The target is a bacterial SRPBCC family protein.

Target sequence: MTTVYFSKVLNAPLPQVWEVVSDFGSLPTWFPFVTASELTPAGASHQVGAVRTNQIDNGTEVVEKLTELSDRHHRISYDVIGGDAPVRDYSATLTVYEVSDTATCFVTWTASFDAVGDAESIAAWVRNGIFRDCLAALEEALLPTAEMS

Starting minibinder: SKLSPEERAEAERQIEEFKEQVKHLPPGQRKFQKDIFYSQVLKGDDPEIREFVNKRFDEIVNLPLQ

Folding the sequences together gives this model.
């Protein structure tokens, strides 16, 4: 069994971050490599048991099931249940904490899984390619647009 | 320009190791693992080595399943 942990302080207030990450169908808005995400049932963005089928920009897909959503604790958990990712028994949890001294938040993201292939490189992809890069993209998407447009 | 004999030998070992790891997987899973390898394992390597290895990995991704 492989475990991954990543955390980051986002320069964005908790309500803005939580609104995005708690929407199970929102991946295309903050995962740069997800081109589409379809919910089953349609529109079930906040329903435990909902399934998202994510299209990846390399032509592959990843199918995930929402297993926990707590607005009180700002925590969301999900499993990979199908598709092309080289993992088995993959479960993940993302939690958002308010940093009370600032208008920022602290996000933790964990996963556990069995790697199908080289565990070290697959864990690096989960930590860097997903957790680190997608939180950086989310932070960027929530910042005000300056002179660029 | 061209890889040294030592660089080519190491690249060929990586290519064969990748092939053995993925040859029984469906093409979608091979493609996913190729992209992981390229982004996480090859990230710091010389660009010529990265392109040589990645091109050979594309050939492996497209081999028949069986």
């Amino acid at each position: 069994m492989t475990t991954v942990y990543f955390s980051k302080v986002l320069n964005a207030p908790l309500p803005q971050v939580w609104e995005v990450v708690s929407d199970f169908g929102s991946l295309p808005t903050w995962f740069p490599f997800v081109t589409a995400s379809e919910l089953t049932p349609a529109g079930a963005s906040h329903q435990v048991g909902a399934v998202r089928t994510n299209q990846i920009d390399n032509g592959t897909e990843v199918v995930e099931k929402l297993t926990e959503l707590s607005d009180r604790h700002h925590r969301i958990s999900y499993d990979v249940i199908g598709g092309d990712a080289p993992v088995r028994d993959y479960s993940a949890t993302l939690t958002v904490y308010e940093v009370s001294d600032t208008a920022t938040c602290f996000v933790t993201w964990t996963a556990s899984f069995d790697a199908v292939g080289d565990a070290e490189s697959i864990a690096a992809w989960v930590r860097n390619g997903i957790f680190r890069d997608c939180l950086a993209a989310l932070e960027e998407a929530l910042l005000p647009t300056a002179e660029m447009s | 320009s061209k890889l040294s004999p030592e660089e080519r030998a190491e690249a060929e070992r990586q290519i064969e190791e990748f092939k053995e790891q993925v040859k029984h997987l469906p093409p979608g899973q091979r493609k996913f693992q190729k992209d992981i390898f390229y982004s996480q394992v090859l990230k710091g390597d010389d660009p010529e080595i990265r392109e040589f290895v990645n091109k050979r990995f594309d050939e492996i991704v497209n081999l028949p399943l069986q």

Every structure and every shift in binding described here comes from computation, not from experiment.

## Mutant 1

Q: What do Q33K and I36L do in the binder's second helix?

A: They are predicted to diminish binding sharply. In the parent, here the starting design, Q33 touches target P86 and hydrogen-bonds to the V116 backbone, while I36 nestles among target P86, S121, I122 and W125. The mutant cannot be placed reliably, so its contacts are unknown.

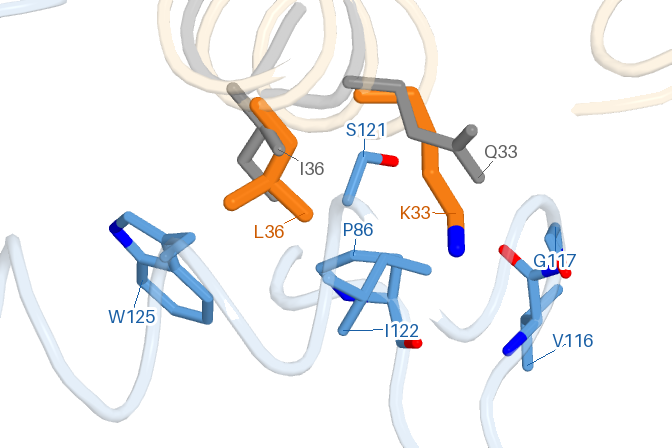
Q33K and I36L are overlaid on the parent's pose near target P86, V116 and W125, with old side chains gray, new ones orange and target residues blue. Throughout, dashed lines are the polar contacts of just the one model drawn; a bond that most other predictions lack is treated as absent in the text.

## Mutant 2

Q: What if I36L comes with F32T instead?

A: Predicted affinity decreases, and the pose is uncertain. The parent's F32 spans target T60, V62, D84, A85, P86 and W125. Threonine is probably too small to cover that patch, though I36L may share the blame.

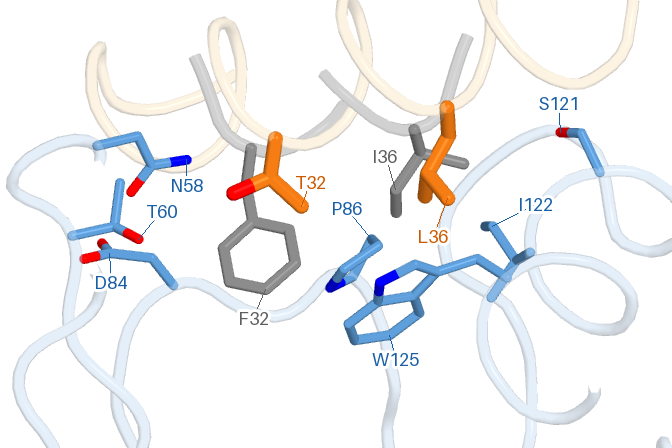
F32T and I36L are overlaid on the parent's pose near target T60, P86 and W125.

## Mutant 3

Q: How does I36M fare alone?

A: It is a poorer predicted binder, with no dependable placement. Methionine is also hydrophobic, which suggests that the site between target P86 and W125 prefers isoleucine's compact, branched shape.

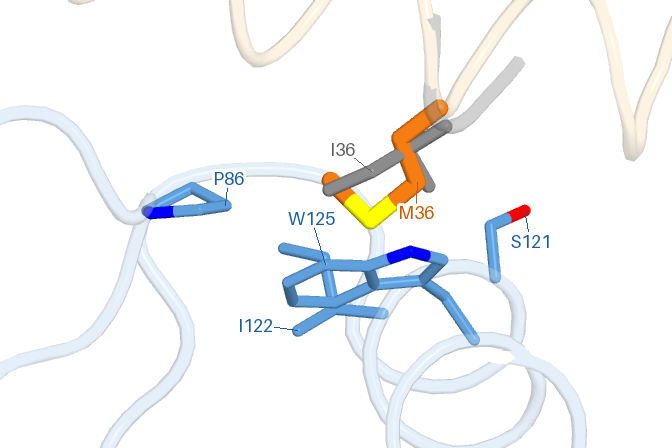
I36M is shown with target P86, S121, I122 and W125.

## Mutant 4

Q: What follows from Q33M and Q40E?

A: Predicted affinity increases greatly, and this mutant becomes the parent. M33 gives up the hydrogen bond to target V116 but keeps P86 and reaches I122, nonpolar neighbors that suit methionine. E40, like the glutamine before it, lies against target A124 and W125 and hydrogen-bonds to N128.

Elsewhere, binder Q21 and F37 now meet target D118, and binder Q29 bonds to the target's A85 backbone. Neither change is tested alone, so the credit cannot be divided.

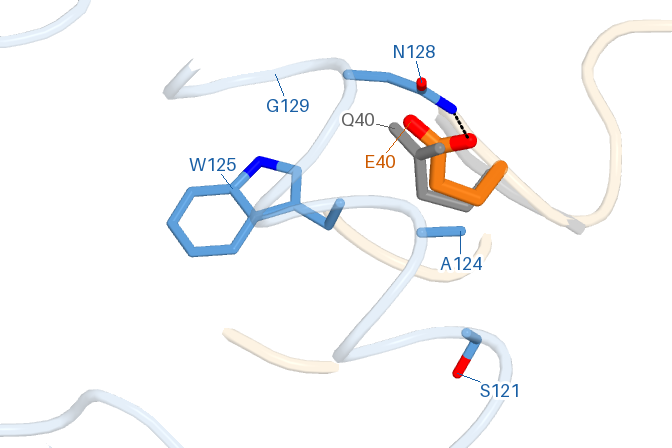
Q40E is shown with target A124, W125 and N128.

## Mutant 5

Q: How do G28R and K31Y, both in the second helix, affect binding?

A: By the model, this mutant is less likely to bind. G28 only grazes target T60 and D84, whereas R28 forms a salt bridge with D84 and a hydrogen bond to the G59 backbone. K31 rests against target T60, but Y31 merely brushes it and N58. Losing that support may outweigh the new bonds, though the contacts do not settle it.

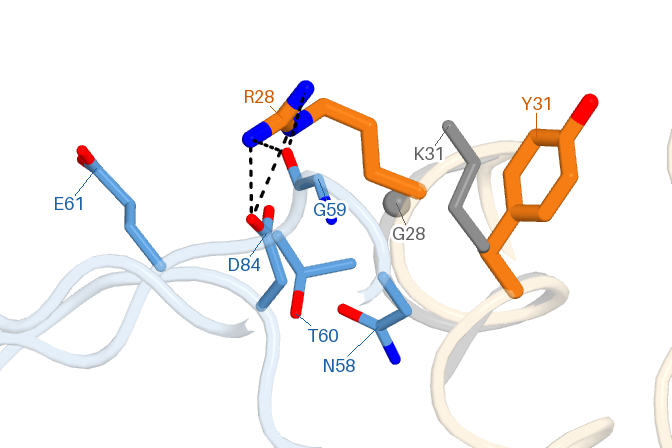
G28R and K31Y are shown with target N58, G59, T60 and D84.

## Mutant 6

Q: What does V41R do farther along that helix?

A: Predicted affinity stays about level, and the parent is kept. Valine hardly reaches target S121, while arginine hydrogen-bonds to it and forms a salt bridge with D118. The cost of taking charged groups out of water may cancel the gain.

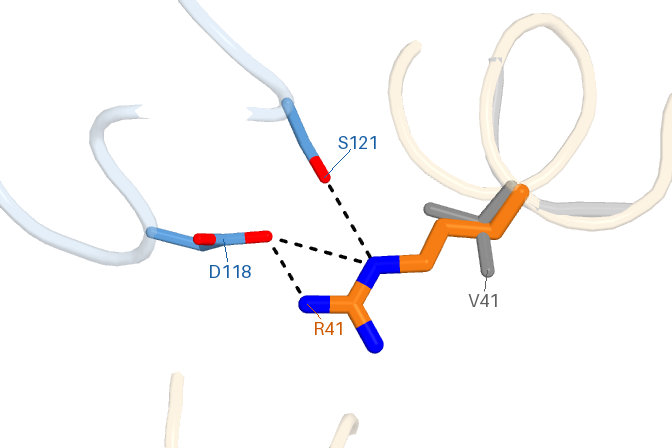
V41R is shown with target D118 and S121.

## Mutant 7

Q: What happens with Q29E and F32H?

A: The result is a much poorer predicted binder, without a trustworthy pose. The parent's Q29 lies against target D84 and bonds to the A85 backbone. Glutamate cannot normally donate a hydrogen bond and may repel D84, while histidine puts a smaller, polar ring in F32's patch.

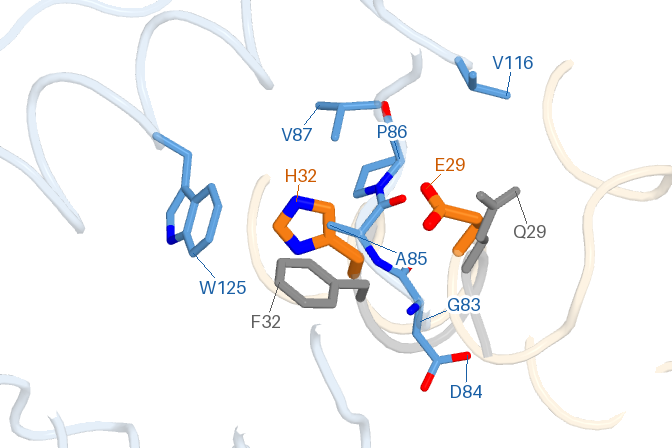
Q29E and F32H are overlaid on the parent's pose near target D84, A85, P86 and W125.

## Mutant 8

Q: What about the neighboring changes I36Q and F37L?

A: Predicted affinity falls steeply. Q36 keeps target W125 but loses P86, S121 and I122, and position 37 moves from target D118 to I122 and W125. Binder M33 also loses I122, and E40 loses A124 and W125. A polar side chain in this largely nonpolar site may unseat the helix, though F37L could contribute.

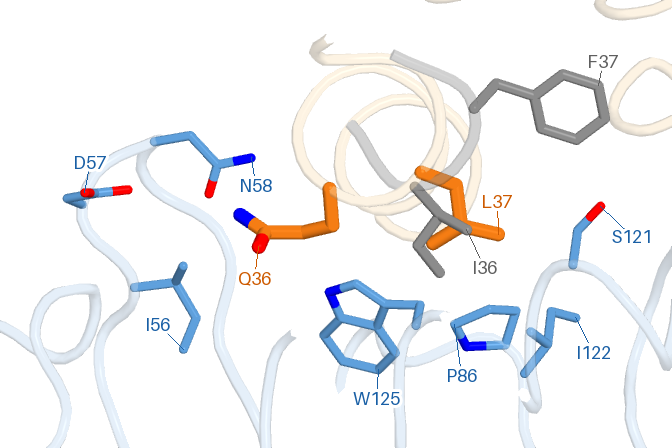
I36Q and F37L are shown with target P86, S121, I122 and W125.

## Mutant 9

Q: How does the binder respond to L25V and F32E?

A: It is far less likely to bind, by the model, and its position is unresolved. L25, in the loop before the second helix, only skims target V116 in the parent. F32E is the likelier cause, since it trades a broad ring for a negative charge beside target D84.

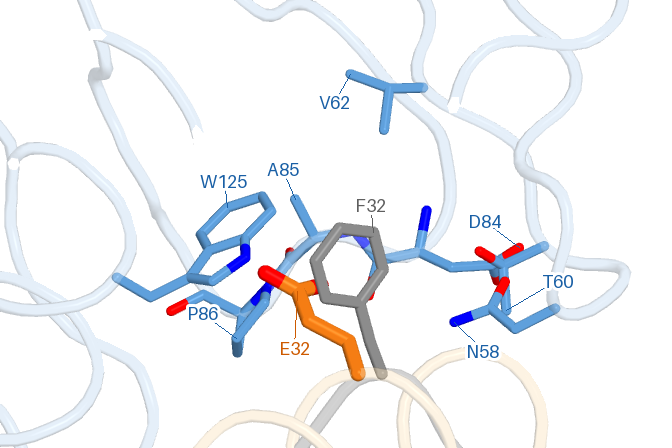
F32E is overlaid on the parent's pose near target T60, D84, P86 and W125.

## Mutant 10

Q: What is the effect of K31R?

A: Predicted binding is essentially unchanged, so K31 stays. Both long, positive side chains lean on target T60. Binder F37 loses touch with target D118, at no evident cost.

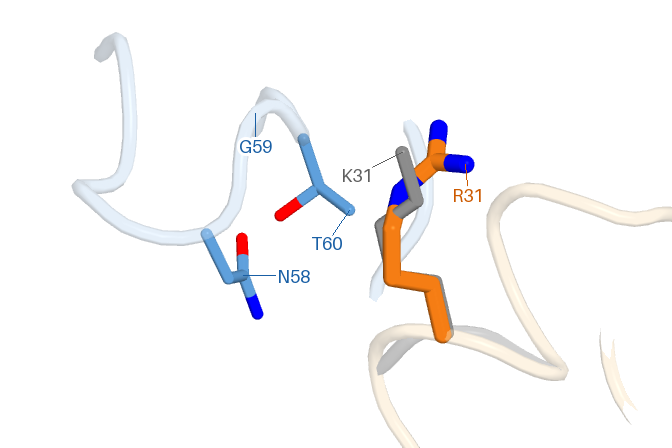
K31R is shown with target N58, G59 and T60.

## Mutant 11

Q: What does F32H do by itself?

A: It is predicted to diminish binding severely, leaving no reliable pose. This change alone could therefore account for mutant 7. The surface from target V62 to W125 seems to need more than just a ring, favoring phenylalanine's size and nonpolar face.

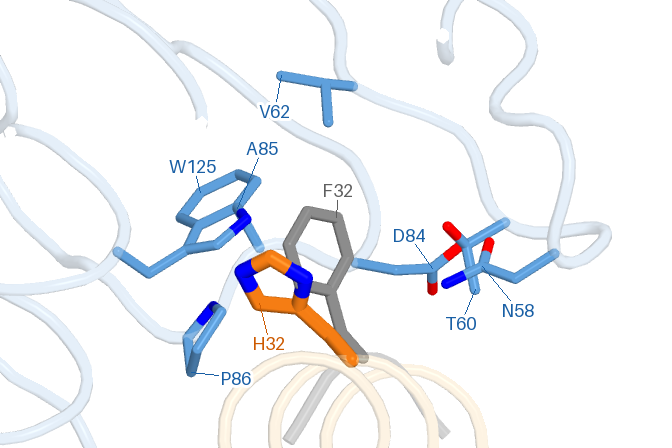
F32H is overlaid on the parent's pose near target V62, P86 and W125.

## Mutant 12

Q: How does D35T, in the second helix, compare with the parent?

A: It is predicted to boost binding and is carried forward. Threonine keeps aspartate's hydrogen bond to target N58, though with less surface contact, and binder L25 now settles against target V116. A neutral group may be easier than a charged one to bury here.

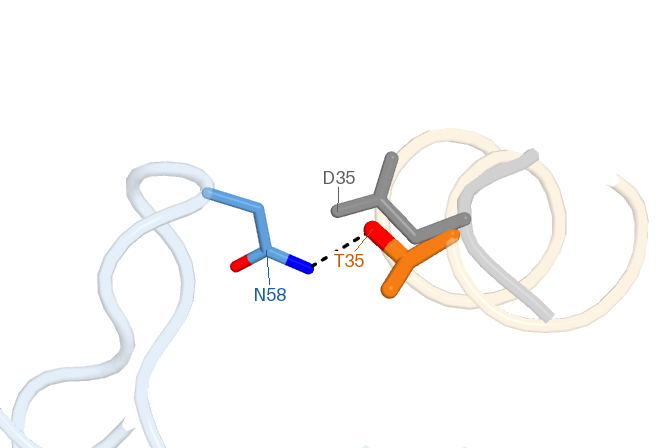
D35T is shown with target N58.

## Mutant 13

Q: What comes of Q21N in the first helix and F37W in the second?

A: This is a better predicted binder, and it becomes the parent. Q21 lies against target D118, whereas the shorter N21 only brushes G117 and D118. F37 has no lasting contact at this stage, but the larger W37 reaches D118. Binder H24 also gains a hydrogen bond to the target's V116 backbone. Tryptophan may fill space that asparagine vacates, but their effects are not separated.

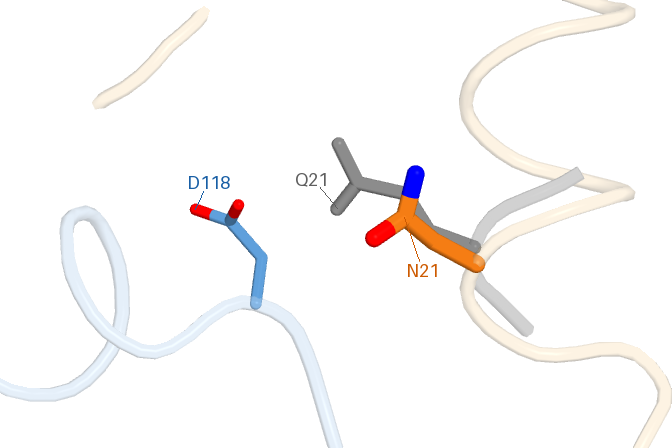
Q21N is shown with target D118.

## Mutant 14

Q: Where do Q29H and W37N leave the design?

A: Predicted affinity decreases greatly. H29 still touches target D84 and P86, but its backbone hydrogen bond shifts from A85 to D84. N37 loses tryptophan's contact with target D118. Binder H24 also loses its bond to V116, and I36 its contact with P86, suggesting that the damage spreads beyond the changed sites.

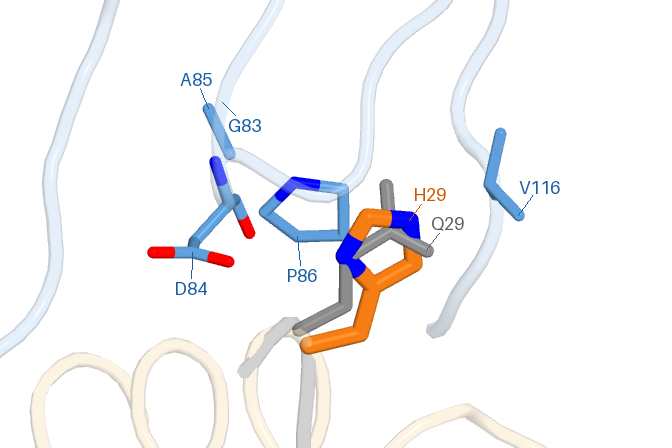
Q29H is shown with target D84, A85 and P86.

## Mutant 15

Q: What if K31R is paired with F52Y in the third helix?

A: The mutant is about as likely to bind as the parent, by the model, and is not adopted. Arginine again takes over lysine's contact with target T60. Neither ring at position 52 engages the target consistently.

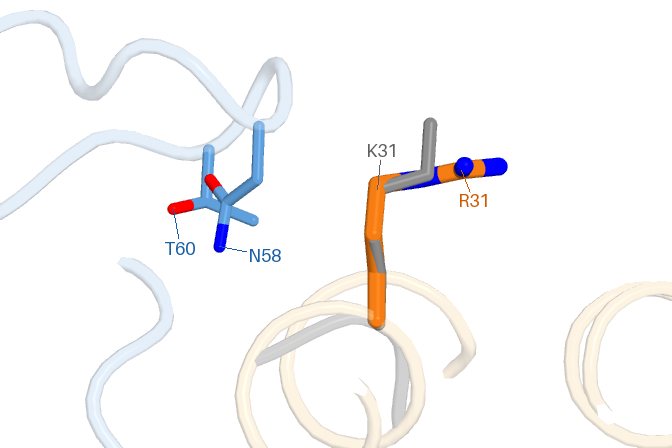
K31R is shown with target N58 and T60.

## Mutant 16

Q: What do S39A in the second helix and D46S in the following loop do?

A: Predicted affinity holds steady, and the parent remains. Serine and alanine at 39 both just graze target W125, and position 46 makes no regular contact either way, so little is at stake.

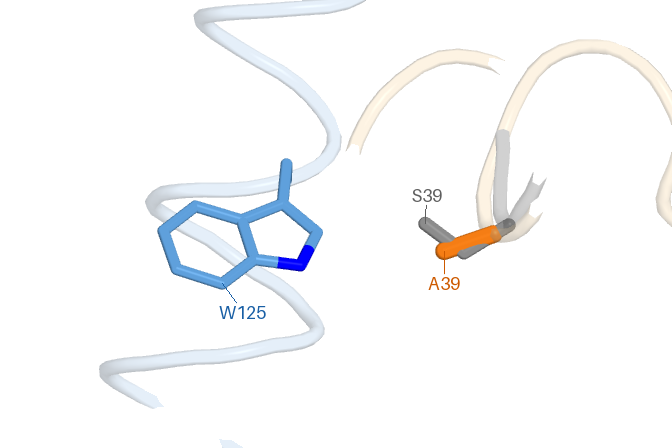
S39A is shown with target W125.

## Mutant 17

Q: How do I36G and E40V play out?

A: They are predicted to diminish binding heavily, and no clear pose emerges. Glycine removes the side chain lodged among target P86, S121, I122 and W125, and tends to loosen helices. Valine cannot make E40's hydrogen bond to target N128. Either loss could matter.

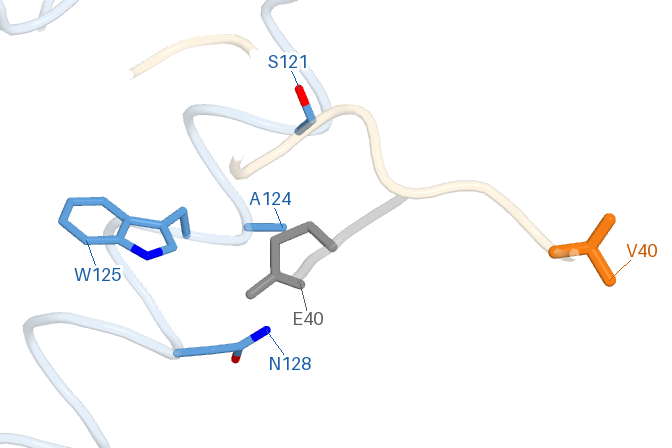
E40V is overlaid on the parent's pose near target A124, W125 and N128.

## Mutant 18

Q: What results from L25S and F32L?

A: The mutant is a far poorer predicted binder and cannot be positioned with confidence. Serine would likely forfeit L25's nonpolar contact with target V116. Leucine is hydrophobic but lacks F32's broad, flat face, which may matter too.

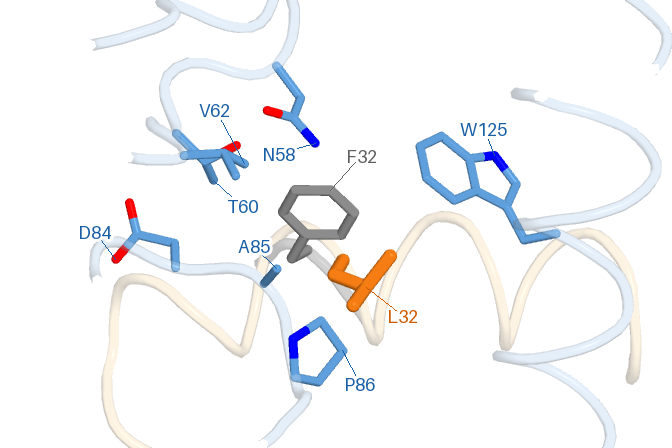
F32L is overlaid on the parent's pose near target T60, V62, P86 and W125.

## What the predictions favor

The best design overall is mutant 13, carrying Q21N, Q33M, D35T, F37W and Q40E. Its interface is modelled with confidence, and it is a much better predicted binder than the start.

Final sequence: SKLSPEERAEAERQIEEFKENVKHLPPGQRKFMKTIWYSEVLKGDDPEIREFVNKRFDEIVNLPLQ

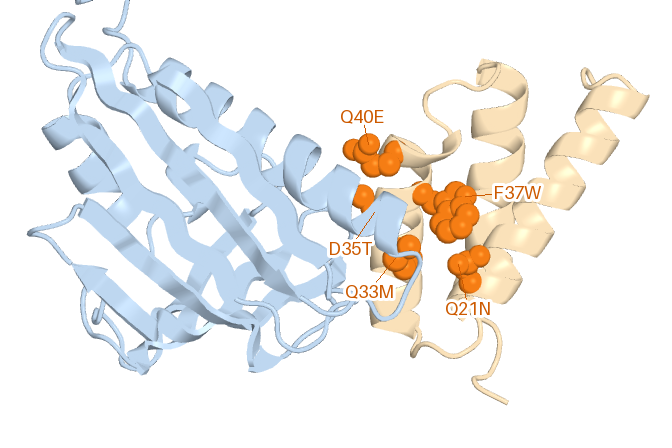
The final complex shows the target in pale blue, the binder in pale orange and side chains that differ from the start as orange spheres.

The predictions favor a nonpolar core on the binder's second helix, set against target P86, I122 and W125. It calls for phenylalanine at 32 and isoleucine at 36, with methionine at 33 alongside.

Around that core, they favor hydrogen-bonding partners: binder Q29 for the target's A85 backbone, H24 for the V116 backbone, a neutral T35 for N58, and E40 for N128. Further support comes from binder L25 against target V116, lysine or arginine at 31 against T60, and a bulky W37 against D118. Several of these preferences rest on paired changes or on contacts alone. Binder positions 39, 41, 46 and 52 tolerate the changes tried.

Avoid replacing F32 or I36, since every mutant that does so has lower predicted affinity, even with another hydrophobic residue. Added salt bridges to target D84 or D118 bring no predicted gain in the mutants tried.